# Designing a nanobody against acylphosphatase

The target is acylphosphatase from Burkholderia ambifaria: MSRNELDERIETYYVRVRGVVQGVGFRHATVREAHALKLRGWVANLEDGSVEAMIQGPGAQIDRMLAWLRHGPPAARVTEVTFEERLIERRFDRFQQQ

The starting nanobody, numbered sequentially along its chain: QVQLVESGGGLVQPGGSLRLSCVASGFSLSFFPGRAMGWFRQAPGKEREGLSRISLSDDGTTSYSDSVKGRFTISRDNAKNTVYLQMNSLKPEDTAVYYCARSVASGSDWSNFDYWGQGTQVTVSS

The two are predicted to dock like this:
Amino acid sequence: MSRNELDERIETYYVRVRGVVQGVGFRHATVREAHALKLRGWVANLEDGSVEAMIQGPGAQIDRMLAWLRHGPPAARVTEVTFEERLIERRFDRFQQQ
Amino acid sequence: QVQLVESGGGLVQPGGSLRLSCVASGFSLSFFPGRAMGWFRQAPGKEREGLSRISLSDDGTTSYSDSVKGRFTISRDNAKNTVYLQMNSLKPEDTAVYYCARSVASGSDWSNFDYWGQGTQVTVSS
């Protein structure tokens, strides 16, 4: 086990979402979904038209969020979701649109 | 917490077979199909090497290293939250500790795996 077991069991992932994902309410919907899943972090638009996010919480909730991000809100057309775990000490206290 | 527990190792004669199991807890093999599971091994004095991986997508795309292709088969049983490695035509050079791991990043690179278990010893000798 390369990662220490912690009482909180919190994981952090950087996520990139590509497709028709800007200008379709994606960030707003992401904040709503993260809130429902009690995840922390942030979501932002990138200049190349993609959406990026940092999501933090229990592994099961992370996976639910990743599954949701493959679809997004009704107006979105997601073509790719990539992810990478980040080993950071910071704990976010909310989920914000940036 | 994510845990992976390997079992099924042991002593076997050359040409024999073994099936390894990797039981996952703290996440579901079927819930997010974008992850992958992998099997690795480490022989004494050698670096850990990737052997096989299976995408947790519906089509279950698999891949194998050249050293085991044709002899080893990765599979999964989502109801049991378990990944398997069927090892056939075993050779002395397959002697190693075998590990399973879960991907922590998208992509096919063997470096994208983590959450290693304690491993299960496989010894192939006459």

Every structure and outcome here comes from a prediction model and its rating of the interface, with nothing measured.

## 1. F27Y, R35G and R102H

In the binder's CDR1 loop, Phe27 grazes target Asp63, while Arg35 forms a salt bridge with that aspartate, hydrogen-bonds to target Tyr13 and rests against target Phe83. In CDR3, Arg102 pairs with target Glu11 and also bonds to Tyr13.

The variant scores far below the starting design, which remains the current lead. No reliable binding arrangement emerges. Removing two arginines that face acidic residues is the likely cause, although the changes are not separated.

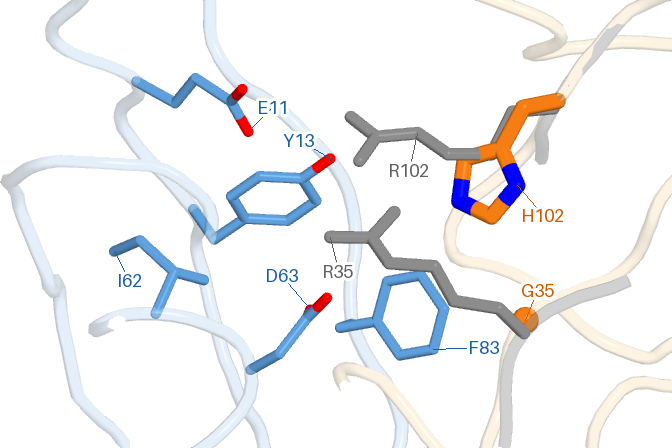
R35G and R102H on the earlier pose, with old side chains gray, new ones orange and target residues, including Glu11, Tyr13 and Asp63, blue. Only one of the repeated predictions is pictured each time, with dashes for its possible hydrogen bonds; the text follows the consensus of the predictions, so the two can differ.

## 2. V104A, D109S and D114R

All three changes lie in CDR3. Binder Val104 shares a backbone hydrogen bond with target Glu85, while Asp109 and Asp114 have no lasting contact with the target.

Computed binding goes up, and this variant becomes the current lead. Ala104 keeps the backbone bond, Ser109 stays free, and Arg114 forms a salt bridge with target Glu85. The binder shifts: its Pro33 meets target Arg70, its Arg102 pairs with target Asp63 and its Tyr115 bonds to target Glu11, while its Phe31 leaves target Arg64. Turning a negative charge positive beside an acidic strand plausibly helps, though the other changes may contribute.

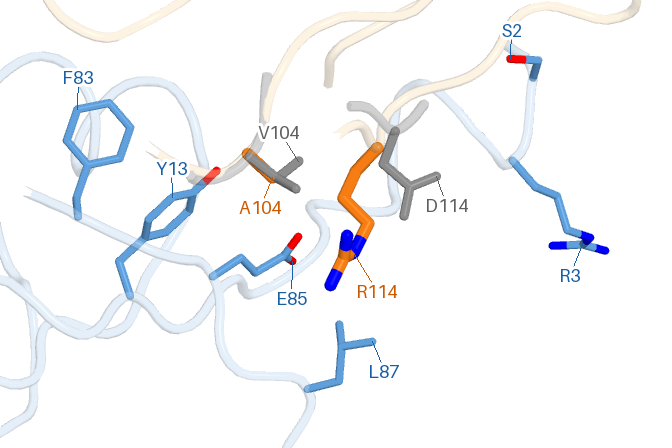
V104A and D114R with target Tyr13, Phe83 and Glu85.

## 3. F32Y, G34F and D58S

Binder Phe32, in CDR1, lies against target Asp63 and Leu66 on a helix and Phe83 on a strand. Nearby binder Gly34 only brushes Phe83, and Asp58 in CDR2 has no steady partner.

The calculation disfavors this set. In a shifted pose, Phe34 covers target Asp63, Leu66, Ala67, Arg70 and Phe83, while Tyr32 moves to target Gly59 and Ala60. Binder Pro33 leaves target Arg70, and binder Arg35 no longer rests on target Tyr13 and Phe83. The new ring seems to gain its contacts at its neighbors' expense.

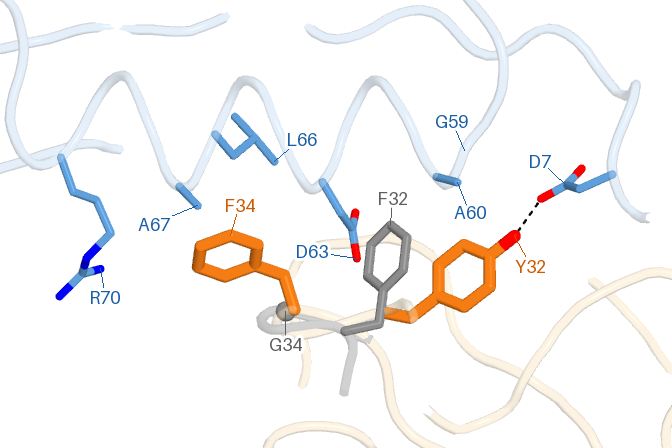
F32Y and G34F with target Gly59, Ala60, Leu66 and Arg70, the old binder overlaid on the new pose.

## 4. F31D, F32Y and G34F

The same two aromatic changes now accompany an aspartate in place of binder Phe31, which lightly touches target Arg70.

This variant scores below the current lead. Phe34 again occupies the patch around target Leu66 and Phe83, with Tyr32 against target Gly59, Ala60 and Asp63. Asp31 scarcely reaches that aspartate. Binder Arg35 and Arg102 gain salt bridges to target Glu11, but Arg102 gives up target Asp63 and Pro33 loses target Arg70. Crowding in CDR1 may be unsettling the wider interface.

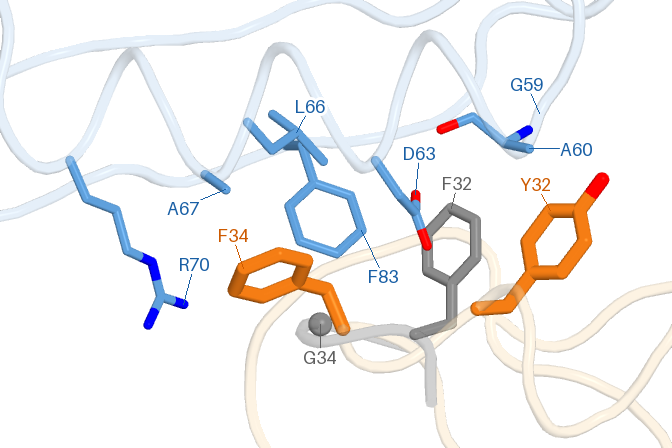
F32Y and G34F with target Ala60, Asp63, Leu66 and Phe83, the old binder overlaid on the new pose.

## 5. F32Y, G34F and S57G

Binder Phe32 and Gly34, both near target Phe83, change as before, this time with Ser57, a CDR2 residue without stable contacts.

Computed binding goes down sharply. The pose shifts, Phe34 takes the same patch, and Tyr32 retains only target Asp63. Binder Pro33 loses target Arg70, and Tyr115 loses its packing against target Glu11 and its bond to target Tyr13. Gly57 stays off the target, so the contacts do not clearly explain why this drop is larger.

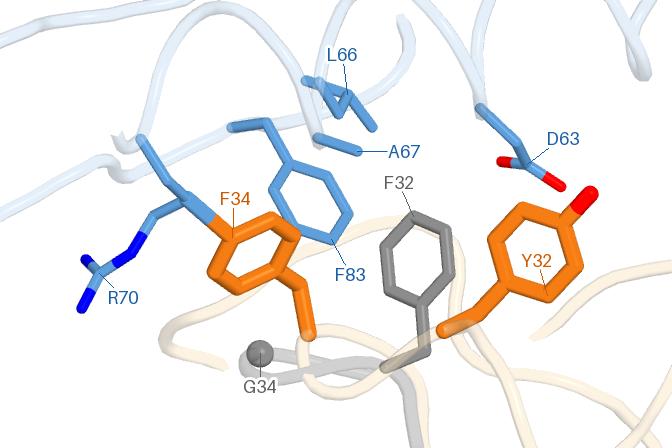
F32Y and G34F with target Asp63, Leu66, Arg70 and Phe83.

## 6. F32Y, G34Y and S106Q

Tyrosines replace binder Phe32 and Gly34, and glutamine replaces Ser106. That CDR3 serine sits against target Thr82 and Phe83 and hydrogen-bonds to the backbone of Phe83.

Together these changes are expected to hurt greatly, and the model cannot place the binder with confidence. Two large rings may crowd CDR1, and glutamine may be too long to reproduce serine's bond.

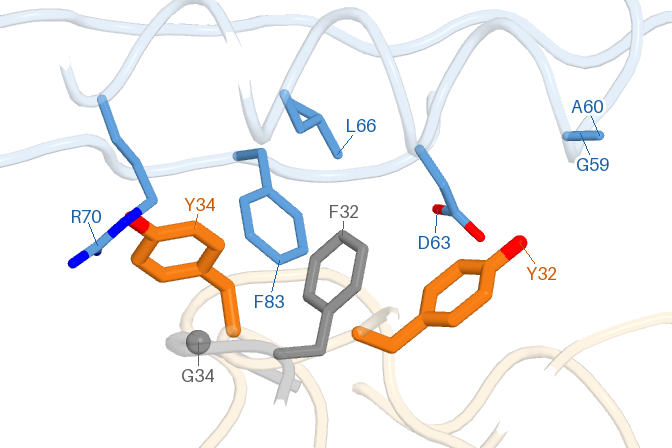
F32Y and G34Y on the earlier pose, with target Asp63, Leu66, Arg70 and Phe83.

## 7. G34D, A104P and Y115E

Binder Gly34 skims target Phe83, Ala104 bonds backbone to backbone with target Glu85, and Tyr115 hydrogen-bonds to target Glu11 and Tyr13.

The result falls far below the current lead, with no dependable pose. Each change is suspect: proline lacks the amide hydrogen used in backbone pairing, and the two new carboxylates approach an already acidic surface.

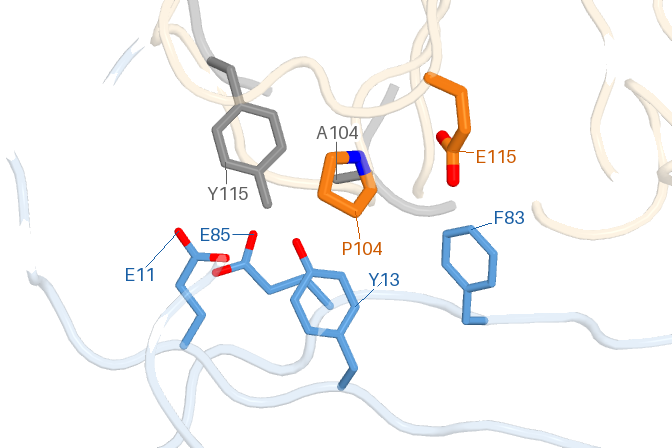
A104P and Y115E with target Glu11, Tyr13 and Glu85.

## 8. S28T, A104P and N112E

Binder Ala104, the backbone partner of target Glu85, again becomes proline. Ser28 in CDR1 has no regular contact, and Asn112 in CDR3 just reaches target Glu84.

The variant is strongly disfavored by the calculation, and its placement is uncertain. Proline could disrupt pairing with the strand, while Glu112 could repel target Glu84.

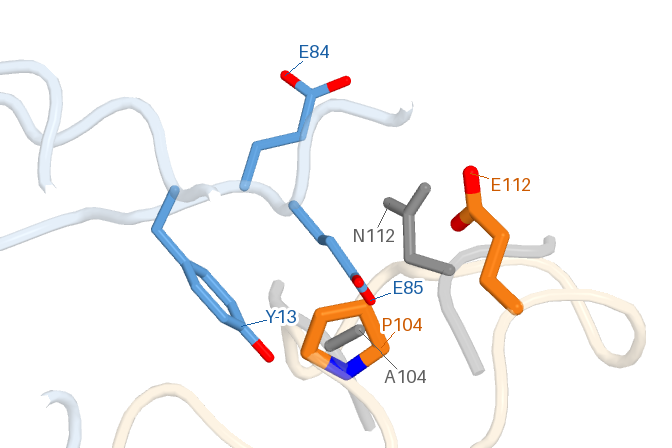
A104P and N112E with target Tyr13, Glu84 and Glu85.

## 9. F32Y

This single change adds a hydroxyl to binder Phe32, whose ring contacts target Asp63, Leu66 and Phe83.

Computed binding drops steeply, and no convincing complex forms. The site probably cannot accommodate a longer ring with a polar tip, consistent with Tyr32 leaving target Leu66 and Phe83 in variants 3 to 5. Those losses therefore cannot simply be blamed on G34F.

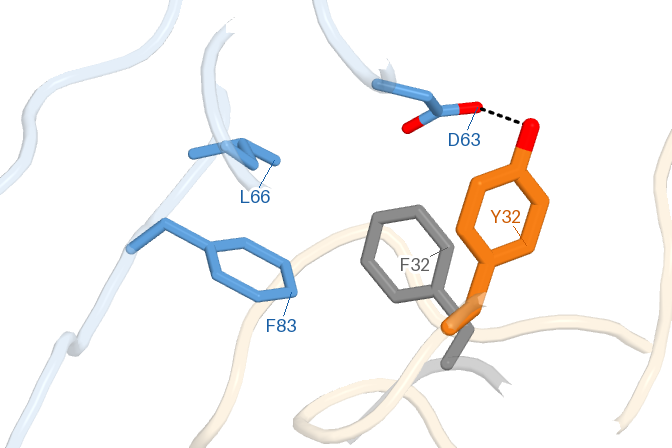
F32Y with target Asp63, Leu66 and Phe83.

## 10. P33I, A104P and S106G

Binder Pro33 leans on target Arg70, while Ala104 and Ser106 hold CDR3 to the target backbone at Glu85 and Phe83.

This combination scores far below the current lead and yields no trustworthy pose. Both attachments to the strand may suffer, since proline restricts the backbone and glycine removes serine's hydroxyl. Proline at 104 recurs in poorly scoring variants, but always alongside other changes.

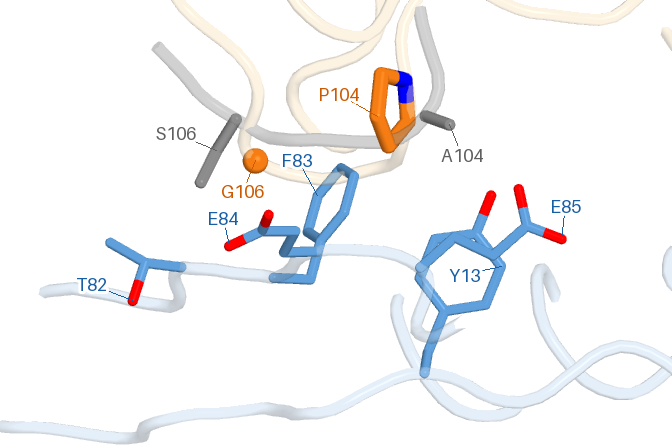
A104P and S106G on the earlier pose, with target Thr82, Phe83 and Glu85.

## 11. F32W

Tryptophan replaces binder Phe32, bringing a bulkier ring to the contact with target Asp63, Leu66 and Phe83.

The change is expected to hurt badly. Trp32 lies against target Asp63 and Arg64, away from the hydrophobic pair. Target Tyr13 also loses its packing with binder Arg35 and its bond to binder Tyr115. As with tyrosine, a ring larger than phenylalanine's appears not to fit.

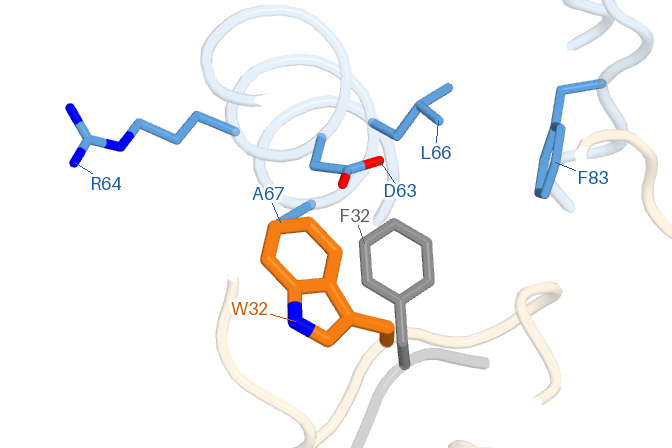
F32W with target Asp63, Arg64, Leu66 and Phe83.

## 12. R35W, N112D and R114Y

Binder Arg35 engages target Tyr13, Asp63 and Phe83. In CDR3, Asn112 grazes target Glu84 and Arg114 pairs with target Glu85.

Computed binding goes down by a wide margin, leaving the pose unresolved. Charge offers a likely explanation: the variant removes arginines that form salt bridges and adds an acid beside a target glutamate.

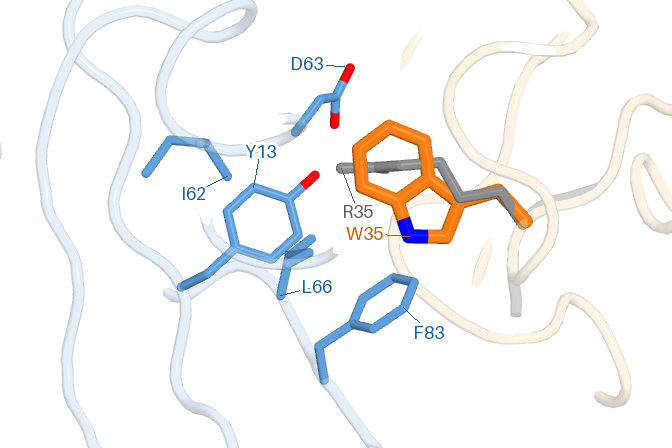
R35W on the earlier pose, with target Tyr13, Asp63 and Phe83.

## 13. G34W

Binder Gly34, which makes only glancing contact with target Phe83, receives the largest side chain.

The calculation heavily disfavors it and finds no settled arrangement. Tryptophan may crowd its neighbors, or the loop may need glycine's backbone freedom. The latter would also fit the losses in variants carrying phenylalanine, tyrosine or aspartate here.

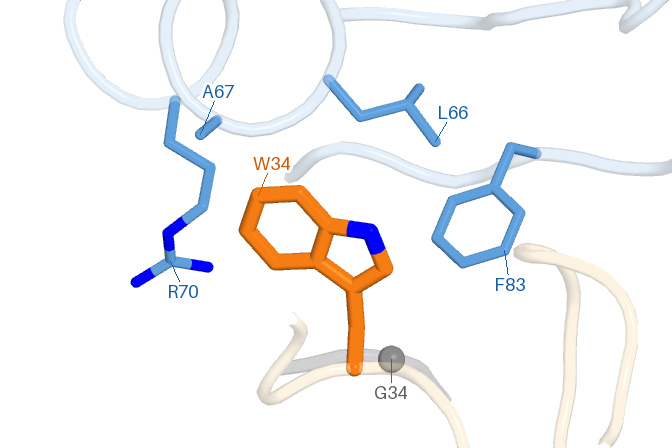
G34W on the earlier pose, with target Leu66, Ala67, Arg70 and Phe83.

## 14. S106T

Threonine adds a methyl group to binder Ser106, which contacts target Thr82 and Phe83 and bonds to the latter's backbone.

The variant scores above the current lead and replaces it. Thr106 preserves serine's contacts, although binder Tyr115 loses its bond to target Tyr13. No new partner explains the gain. Threonine keeps the hydroxyl, and its branching may favor an extended backbone or a snugger fit.

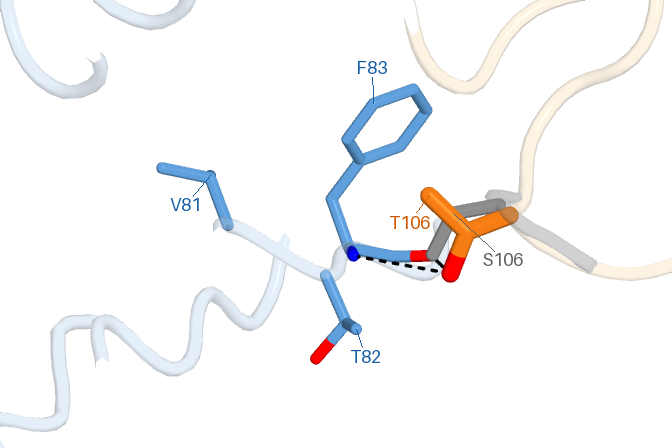
S106T with target Val81, Thr82 and Phe83.

## 15. F32T, R35G and Y115P

In the current lead, binder Phe32 touches target Asp63 and Leu66, Arg35 links target Tyr13, Asp63 and Phe83, and Tyr115 bonds to target Glu11.

A large fall in computed binding follows, without a credible pose. Contacts are stripped from CDR1 and CDR3 together. Losing Arg35 is a plausible contributor, as in variants 1 and 12, but its share cannot be isolated.

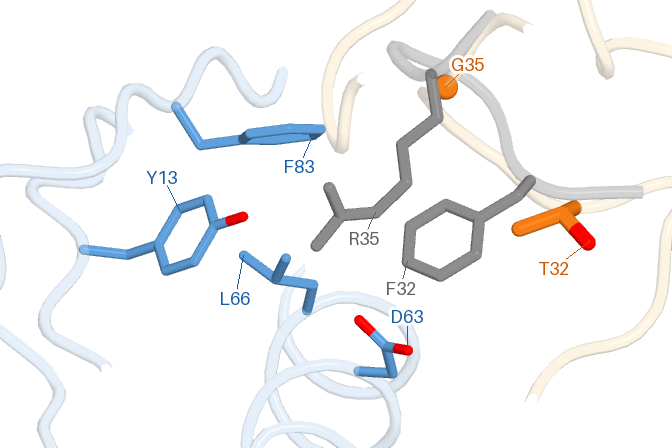
R35G and F32T on the earlier pose, with target Tyr13, Asp63, Leu66 and Phe83.

## 16. F32N, P33Q and N112K

Binder Phe32 rests on target Asp63 and Leu66, Pro33 meets target Arg70, and Asn112 has only a faint contact with target Glu84.

The calculation favors this variant, which becomes the current lead. Lys112 lies along target Glu84 and forms a salt bridge with it. Gln33 keeps the contact with target Arg70, Asn32 hardly touches target Asp63, and binder Tyr115 regains its bond to target Tyr13. The new charge pair may drive the gain, though no change is tested alone. In this combination, the ring at position 32 is dispensable.

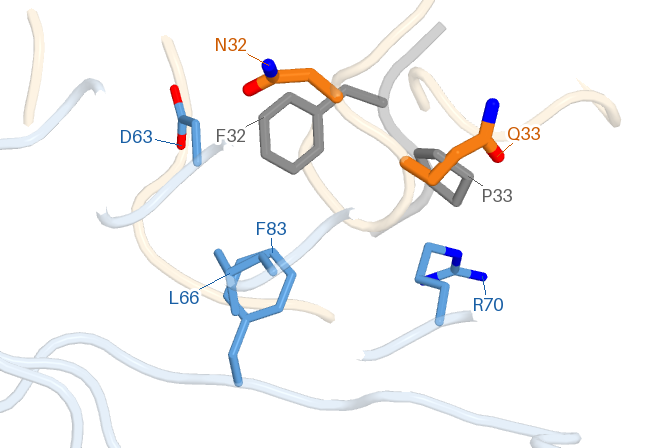
P33Q and F32N with target Asp63, Leu66 and Arg70.

## The resulting design and its lessons

Variant 16 is the best overall, with predicted binding far above the start. It carries F32N, P33Q, V104A, S106T, D109S, N112K and D114R, and its interface is modelled with confidence.

Final sequence: QVQLVESGGGLVQPGGSLRLSCVASGFSLSFNQGRAMGWFRQAPGKEREGLSRISLSDDGTTSYSDSVKGRFTISRDNAKNTVYLQMNSLKPEDTAVYYCARSAATGSSWSKFRYWGQGTQVTVSS

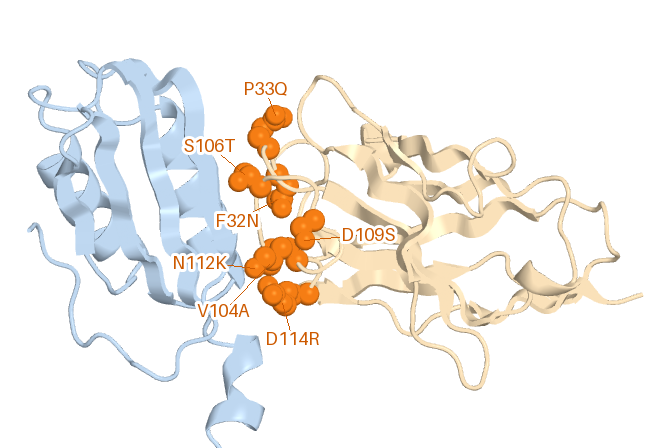
The final complex, with the target pale blue, the binder pale orange and side chains that differ from the start as orange spheres.

The predictions favor positive side chains facing this target's acids. Binder Arg35 and Arg102 pair with target Asp63, Lys112 with target Glu84, and Arg114 with target Glu85. Binder Arg35 also contacts target Tyr13 and Phe83, while Tyr115 supplies hydrogen bonds to target Glu11 and Tyr13.

They also favor a CDR3 that pairs its backbone with the target strand from Thr82 to Glu85, using small residues at binder positions 104 and 105 and a short hydroxyl-bearing one, preferably threonine, at 106. In CDR1, glycine remains the preferred residue at 34, and either proline or glutamine at 33 can meet target Arg70.

The clearest things to avoid, each disfavored on its own, are tyrosine or tryptophan at binder position 32 and tryptophan at 34. On the weaker evidence of combined changes, the predictions also discourage proline at 104, removal of the interface arginines, and acidic side chains near the target's glutamates.